# Fitting a nanobody to a muconolactone isomerase domain

How does a binder grip a surface with few large side chains to hold? This site, on the muconolactone isomerase domain-containing protein from Methylibium sp. Pch-M, combines alanine-rich helices and exposed backbone with charged residues at its edges. A binder has to match that low relief while compensating for the water it displaces from polar groups.

Target sequence: MVPGSGGACRRARWQGNPRARAGGDAPKVAASSFRRRPMQVLLHAHLRKPDRMSNQEFFGAWKQESAAVAAGVAAGVIHKVWKVPGRYEVVAIVEVESVEQIDALTHSLPLFKLGYDFMCDFQWTLLGSYEEWSQRLEGLAAG

Starting nanobody (VHH): QVQLVESGGGLVQPGRSLRLSCAASGYTFSPILMAWYRQAPGKQRELVASILGESRTKYADSVKGRFTISRDNGKNTVYLQMNSLKPEDTAVYYCNVEFGQYWGQGTQVTVSS

Predicted structure:
Amino acid sequence: MVPGSGGACRRARWQGNPRARAGGDAPKVAASSFRRRPMQVLLHAHLRKPDRMSNQEFFGAWKQESAAVAAGVAAGVIHKVWKVPGRYEVVAIVEVESVEQIDALTHSLPLFKLGYDFMCDFQWTLLGSYEEWSQRLEGLAAG
Amino acid sequence: QVQLVESGGGLVQPGRSLRLSCAASGYTFSPILMAWYRQAPGKQRELVASILGESRTKYADSVKGRFTISRDNGKNTVYLQMNSLKPEDTAVYYCNVEFGQYWGQGTQVTVSS
């Protein structure tokens, strides 16, 4: 990164303090807009069909889940979602404001509400900004 | 049994305001996601606004800056403040919670001179 170091951004918070912005002016925002940026988390979901479950029941449950996924996309909670070809797997980027929302969202979905959580393997991975990492790399590489 | 009751619709002139309310009952906990949708005659239902948790909101481009979604978790109620109404906002407005699983009956909003 050519322009100044990420120090301005990262160290900028400069003072090293989380949100230790003193000025009353910028980035002065209403309380609700003071919230941190949404966290992006990667969901990798795998559904393991039980041997004795019929296709009708398995795909019927997934159909209900799919409708909820579409609503989540429309509401901006799910940024993007993909089905993994050849596998009962879905990958999604989900935007939340806190880790507690991950559990709340999971328990709100049809698979969990209908009692099919036993066949769900949901793996959540927190994602960070690569741009911020790139800025940090400038400083790390300089030493 | 979850029930959603919308109110606050009506006939108004362009440029005026309305505030919609949707009271949710039958819950033992606050829904994580609450939303307003609308459907005009002959069109598909579309998202108008959503609120995740207490503060993360999203708006359709056509209503940004004019509409505000909010919620009161103590009352399990979601609101839609609609300012600067246009004829294009004419539709039945539906309250929705938890990813489309529960819907209200809708309230008509008509914006016309």

Every structure and outcome here is a model's prediction, not an experimental result. Residues are numbered sequentially along each chain, without an antibody numbering scheme. All mutations are in the binder, and each mutant is compared with the parent, the best design so far.

## The helical face

Could you say whether p.Phe29Glu with p.Leu33Phe, both in CDR1, favours binding? Yes, the pair is predicted to be favourable, and this mutant becomes the parent. Position 29 makes no steady contact either way. Leu33 touches target Ala75 and Val77, whereas Phe33 touches only Ala75. Binder Leu47 gains packing on target Ala75, as do binder Glu98 and Tyr102 on target Lys113, while binder Ser50 and Leu52 lose contacts. Neither mutation can be credited alone.

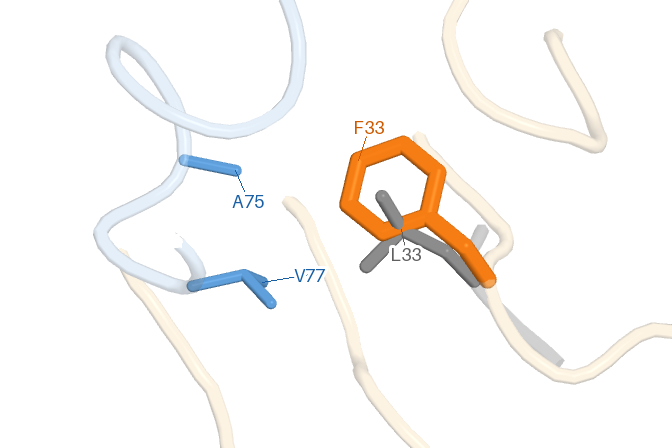
The p.Leu33Phe mutation, with the old side chain gray, the new one orange, and target Ala75 and Val77 blue. Dashes in these pictures mark polar contacts in a single prediction; the text follows the consensus of the predictions, so the two can differ.

Is p.Phe99Arg, in CDR3, favourable or unfavourable? It is predicted to be strongly unfavourable. The parent's Phe99 lies against target Ala68, Ala71, Gly72, Val77 and Leu105, and the mutant cannot be placed reliably. This nonpolar patch probably offers little compensation for burying a charge.

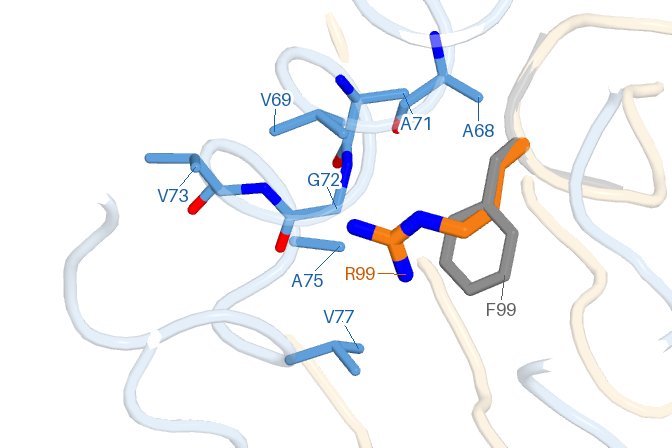
The p.Phe99Arg mutant laid onto the parent's pose, near target Ala68, Ala71, Gly72 and Val77.

Which way does affinity shift with p.Arg56His in CDR2 plus p.Phe99Ile? Downward, in the prediction. Arg56 forms a salt bridge with target Glu95 and hydrogen bonds to the target backbone. His56 loses these, instead touching target Pro38, Val96 and Glu97 and bonding to Glu97 through its own backbone. Ile99 retains only target Ala71 and Val77, and the pose moves. Either loss could be responsible.

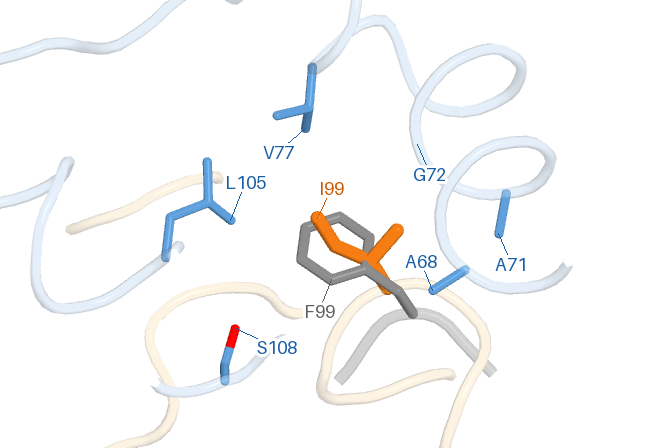
The p.Phe99Ile mutation beside target Ala68, Ala71, Val77 and Leu105.

Does p.Ile32Thr, in CDR1, leave binding intact? No, it impairs predicted binding. Ile32 rests on target Gln101, Ala104 and Leu105, but Thr32 reaches only Ala104 in a shifted pose. The smaller, more polar side chain probably covers this helix less well.

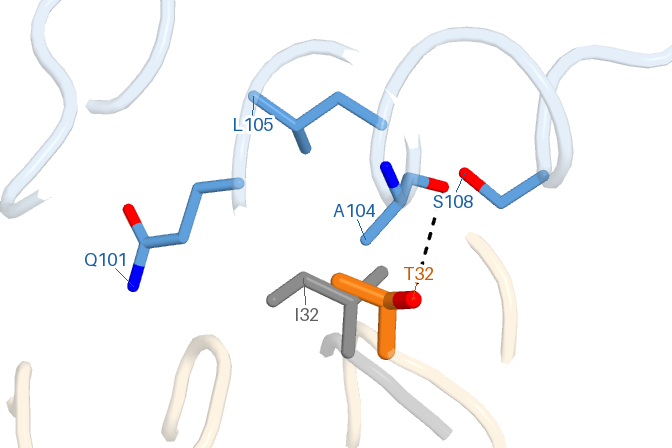
The p.Ile32Thr mutation beside target Gln101, Ala104 and Leu105.

Does p.Phe33Tyr, together with p.Ser50Asn in CDR2, make a weaker binder? Yes, it is modelled as weaker. Tyr33 keeps the contact with target Ala75, Asn50 presses on that alanine where serine only grazes it, and the pose changes. Extra polar bulk may be awkward here, though the two effects cannot be separated.

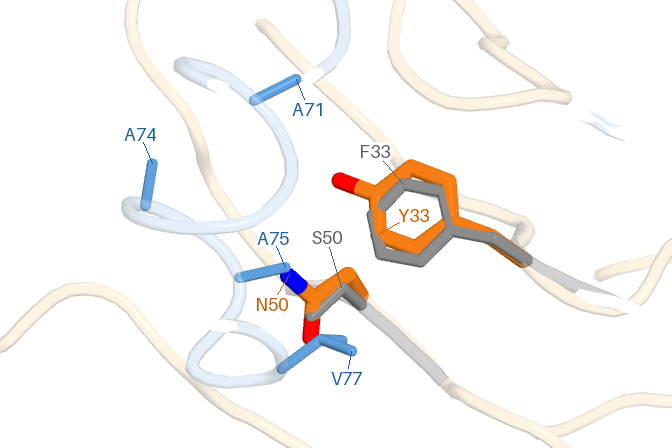
The p.Phe33Tyr and p.Ser50Asn mutations near target Ala74, Ala75 and Val77.

Would you call p.Ile32Phe, with p.Gln101His in CDR3, a favourable change? It is predicted to be about neutral, so the parent stays. Phe32 touches the same target residues as isoleucine. Binder position 101 trades a hydrogen bond to the backbone of target Ser108, and packing on Pro110, for contacts with target Lys113 and Leu114. As the pose adjusts, binder Phe99 also reaches target Ser108 and Leu109. Gains and losses may cancel.

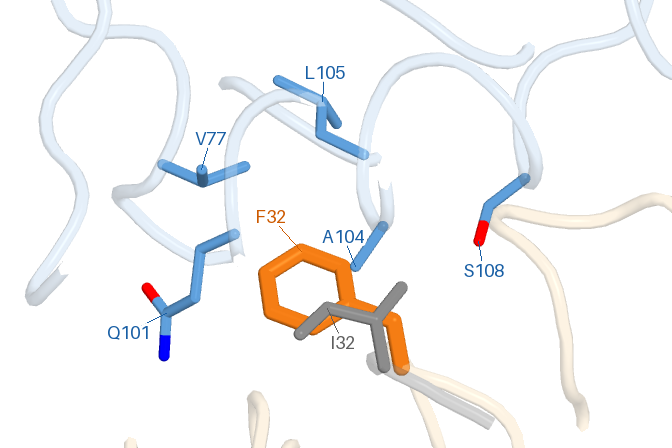
The p.Ile32Phe mutation beside target Gln101, Ala104 and Leu105.

## Around target Ala75

Is p.Phe33Asp favourable or unfavourable for binding? Strongly unfavourable, by the prediction. The parent's ring covers target Ala75, whereas the mutant has no dependable pose. A carboxylate would probably give up water here without finding a charged partner.

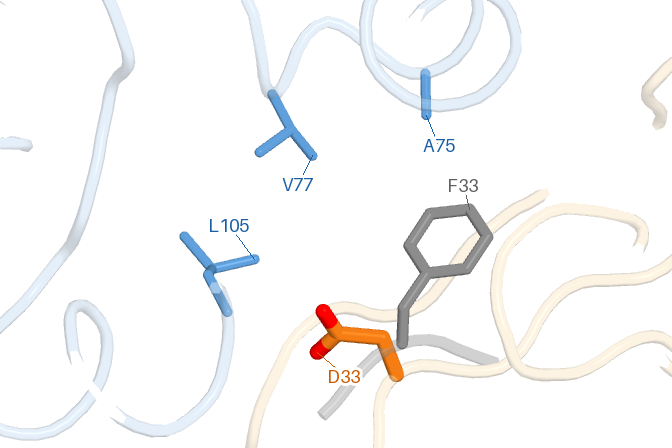
The p.Phe33Asp mutant laid onto the parent's pose, near target Ala75, Val77 and Leu105.

In which direction do p.Phe33Met and the CDR2 mutation p.Leu52Lys move affinity? Predicted affinity drops sharply. In the parent, Phe33 and Leu52 cover target Ala75 and Val77 respectively; for the mutant, no convincing arrangement emerges. A charge beside the valine is a plausible cause, but so is losing the ring.

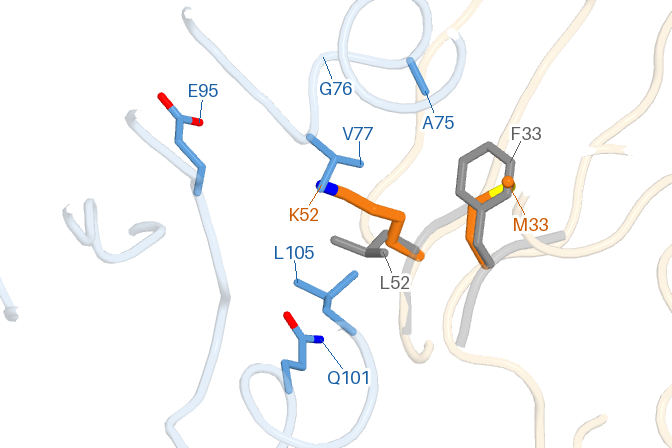
The p.Leu52Lys and p.Phe33Met mutations laid onto the parent's pose, near target Ala75, Gly76 and Val77.

Does binding stay intact with p.Ser50Asp? No, computed binding suffers. Asp50 sits against target Ala75, which serine only brushes. Binder Arg56 gains a hydrogen bond to that alanine's backbone but loses its contacts with target Glu95, including the salt bridge. The added bulk or charge may disturb this neighbouring network.

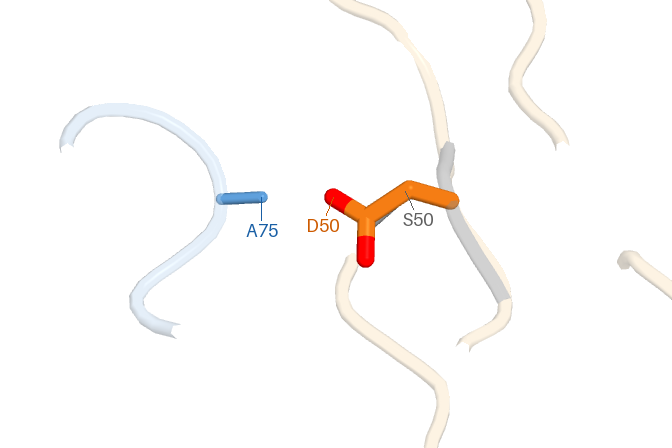
The p.Ser50Asp mutation beside target Ala75, with the parent laid onto the mutant's pose.

## The surface facing CDR3

Does p.Tyr102Phe, in CDR3, weaken the binder? No, predicted binding is essentially unchanged, and the parent is kept. Both rings lie against target Lys113, suggesting that the hydroxyl contributes little.

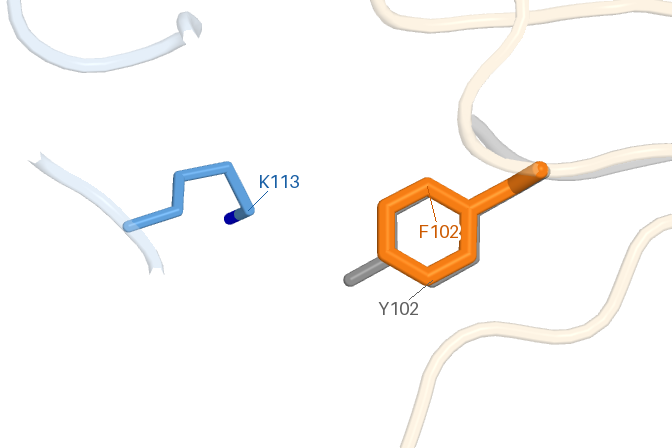
The p.Tyr102Phe mutation beside target Lys113.

Could you say whether p.Leu52Ser with p.Phe99Val is a favourable change? It is predicted to be highly unfavourable. The parent's Leu52 covers target Val77 and its Phe99 spans the helical patch, but the mutant finds no reliable placement. Shrinking both side chains probably removes too much nonpolar surface.

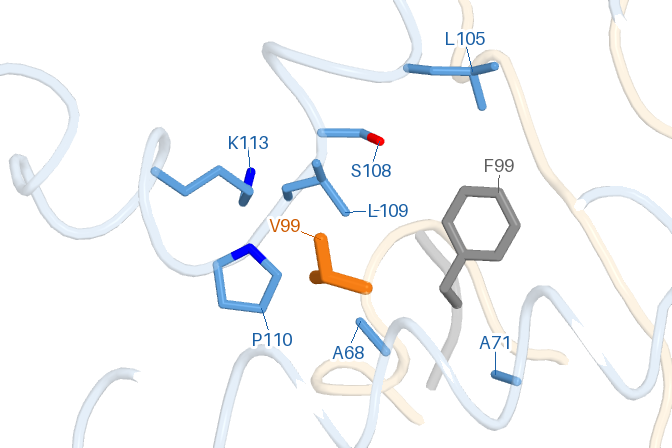
The p.Phe99Val mutation laid onto the parent's pose, near target Ala68, Ala71 and Leu105.

Is p.Ile32Leu with p.Phe99Tyr favourable or unfavourable? The prediction is strongly unfavourable. The parent's Ile32 and Phe99 both touch target Leu105, while the mutant's position is too uncertain to assign contacts. Altered branching or a buried hydroxyl might spoil the fit, although both mutations look conservative.

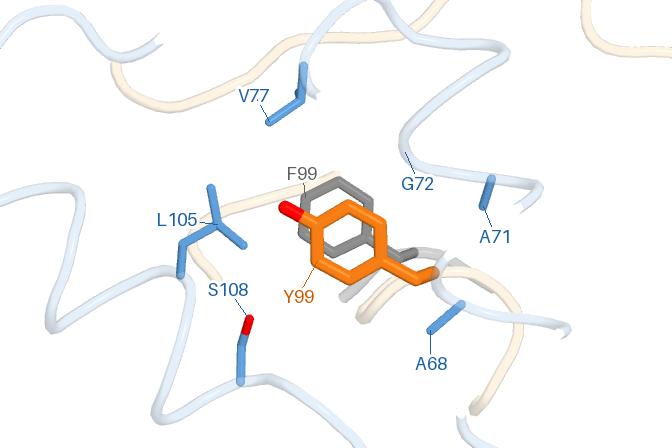
The p.Phe99Tyr mutation near target Ala68, Ala71, Gly72 and Leu105.

## The charged edges and CDR2

Which way do p.Arg56Lys and p.Tyr102Asp shift affinity? Upward, in the prediction, and this mutant becomes the parent. Lys56 keeps the salt bridge to target Glu95, loses arginine's hydrogen bonds to the target backbone, and bonds through its own backbone to target Glu97. Asp102 replaces ring packing on target Lys113 with a salt bridge. Binder Ser55 also gains a hydrogen bond to target Glu97, and binder Phe33 reaches target Val77. Better charge pairing may explain the gain, but neither mutation is tested alone.

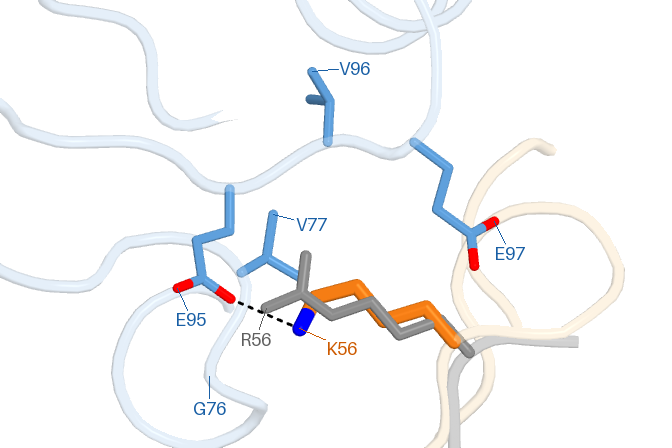
The p.Arg56Lys mutation beside target Gly76, Glu95 and Glu97.

Does p.Ser50Thr leave binding intact? No, it impairs modelled binding. Threonine packs against target Ala75 where serine hardly reaches, so the contacts alone do not explain the loss. Asparagine and aspartate here also appear in poorer mutants, which suggests limited room.

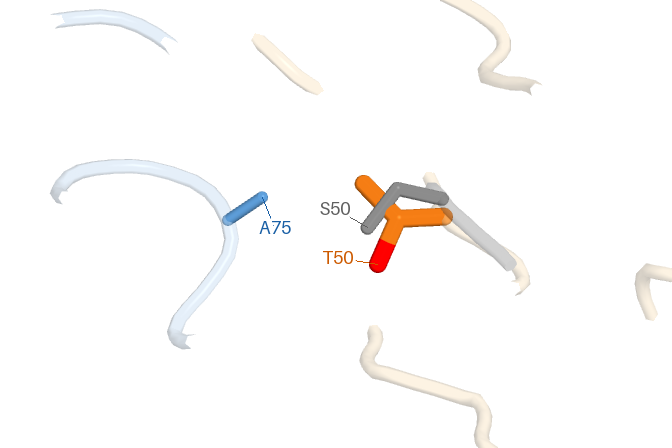
The p.Ser50Thr mutation beside target Ala75.

Does p.Leu52Phe make this a weaker binder? No, it is predicted to be stronger, and the mutation is kept. Phe52 retains leucine's contact with target Val77 and adds Val96. Binder Lys56 gains packing on target Val77 and a hydrogen bond to the backbone of Gly76, while binder Ile32, Phe33 and Leu47 each lose some packing. The larger ring may help by bridging the target's loop and strand.

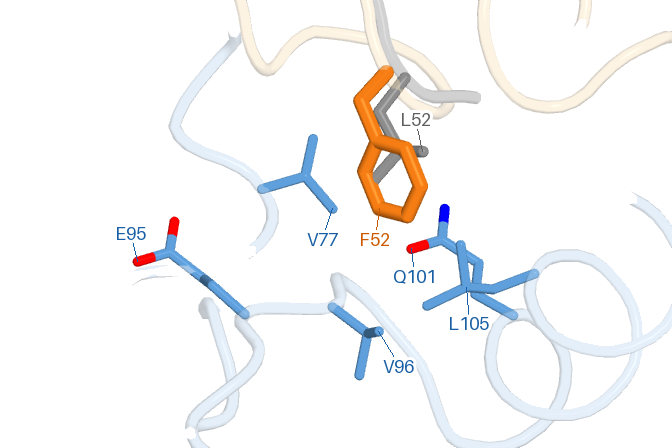
The p.Leu52Phe mutation beside target Val77, Glu95 and Val96.

## The whole interface

The best design carries p.Phe29Glu, p.Leu33Phe, p.Leu52Phe, p.Arg56Lys and p.Tyr102Asp. It is predicted to bind far better than the starting nanobody, and its interface is modelled with confidence.

Final sequence: QVQLVESGGGLVQPGRSLRLSCAASGYTESPIFMAWYRQAPGKQRELVASIFGESKTKYADSVKGRFTISRDNGKNTVYLQMNSLKPEDTAVYYCNVEFGQDWGQGTQVTVSS

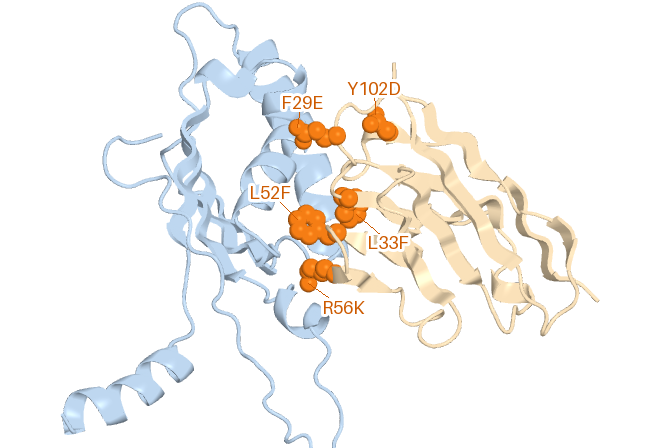
The final complex, with the target pale blue, the binder pale orange, and side chains that differ from the start as orange spheres.

The predictions favour a nonpolar, aromatic centre: binder Phe99 on the helical patch, Phe33 over target Ala75, and Phe52 across target Val77 and Val96. Beside these, they favour a hydrophobic residue such as isoleucine at binder position 32 and a small serine at 50. At the edges they favour complementary charges, with binder Lys56 facing target Glu95, and binder Glu98 and Asp102 facing target Lys113.

They argue against charge at binder positions 33 and 99, a small polar residue at 32, and extra bulk at 50. Every mutant that replaces Phe99 fares worse, although most carry a second mutation, so that ring is best left in place.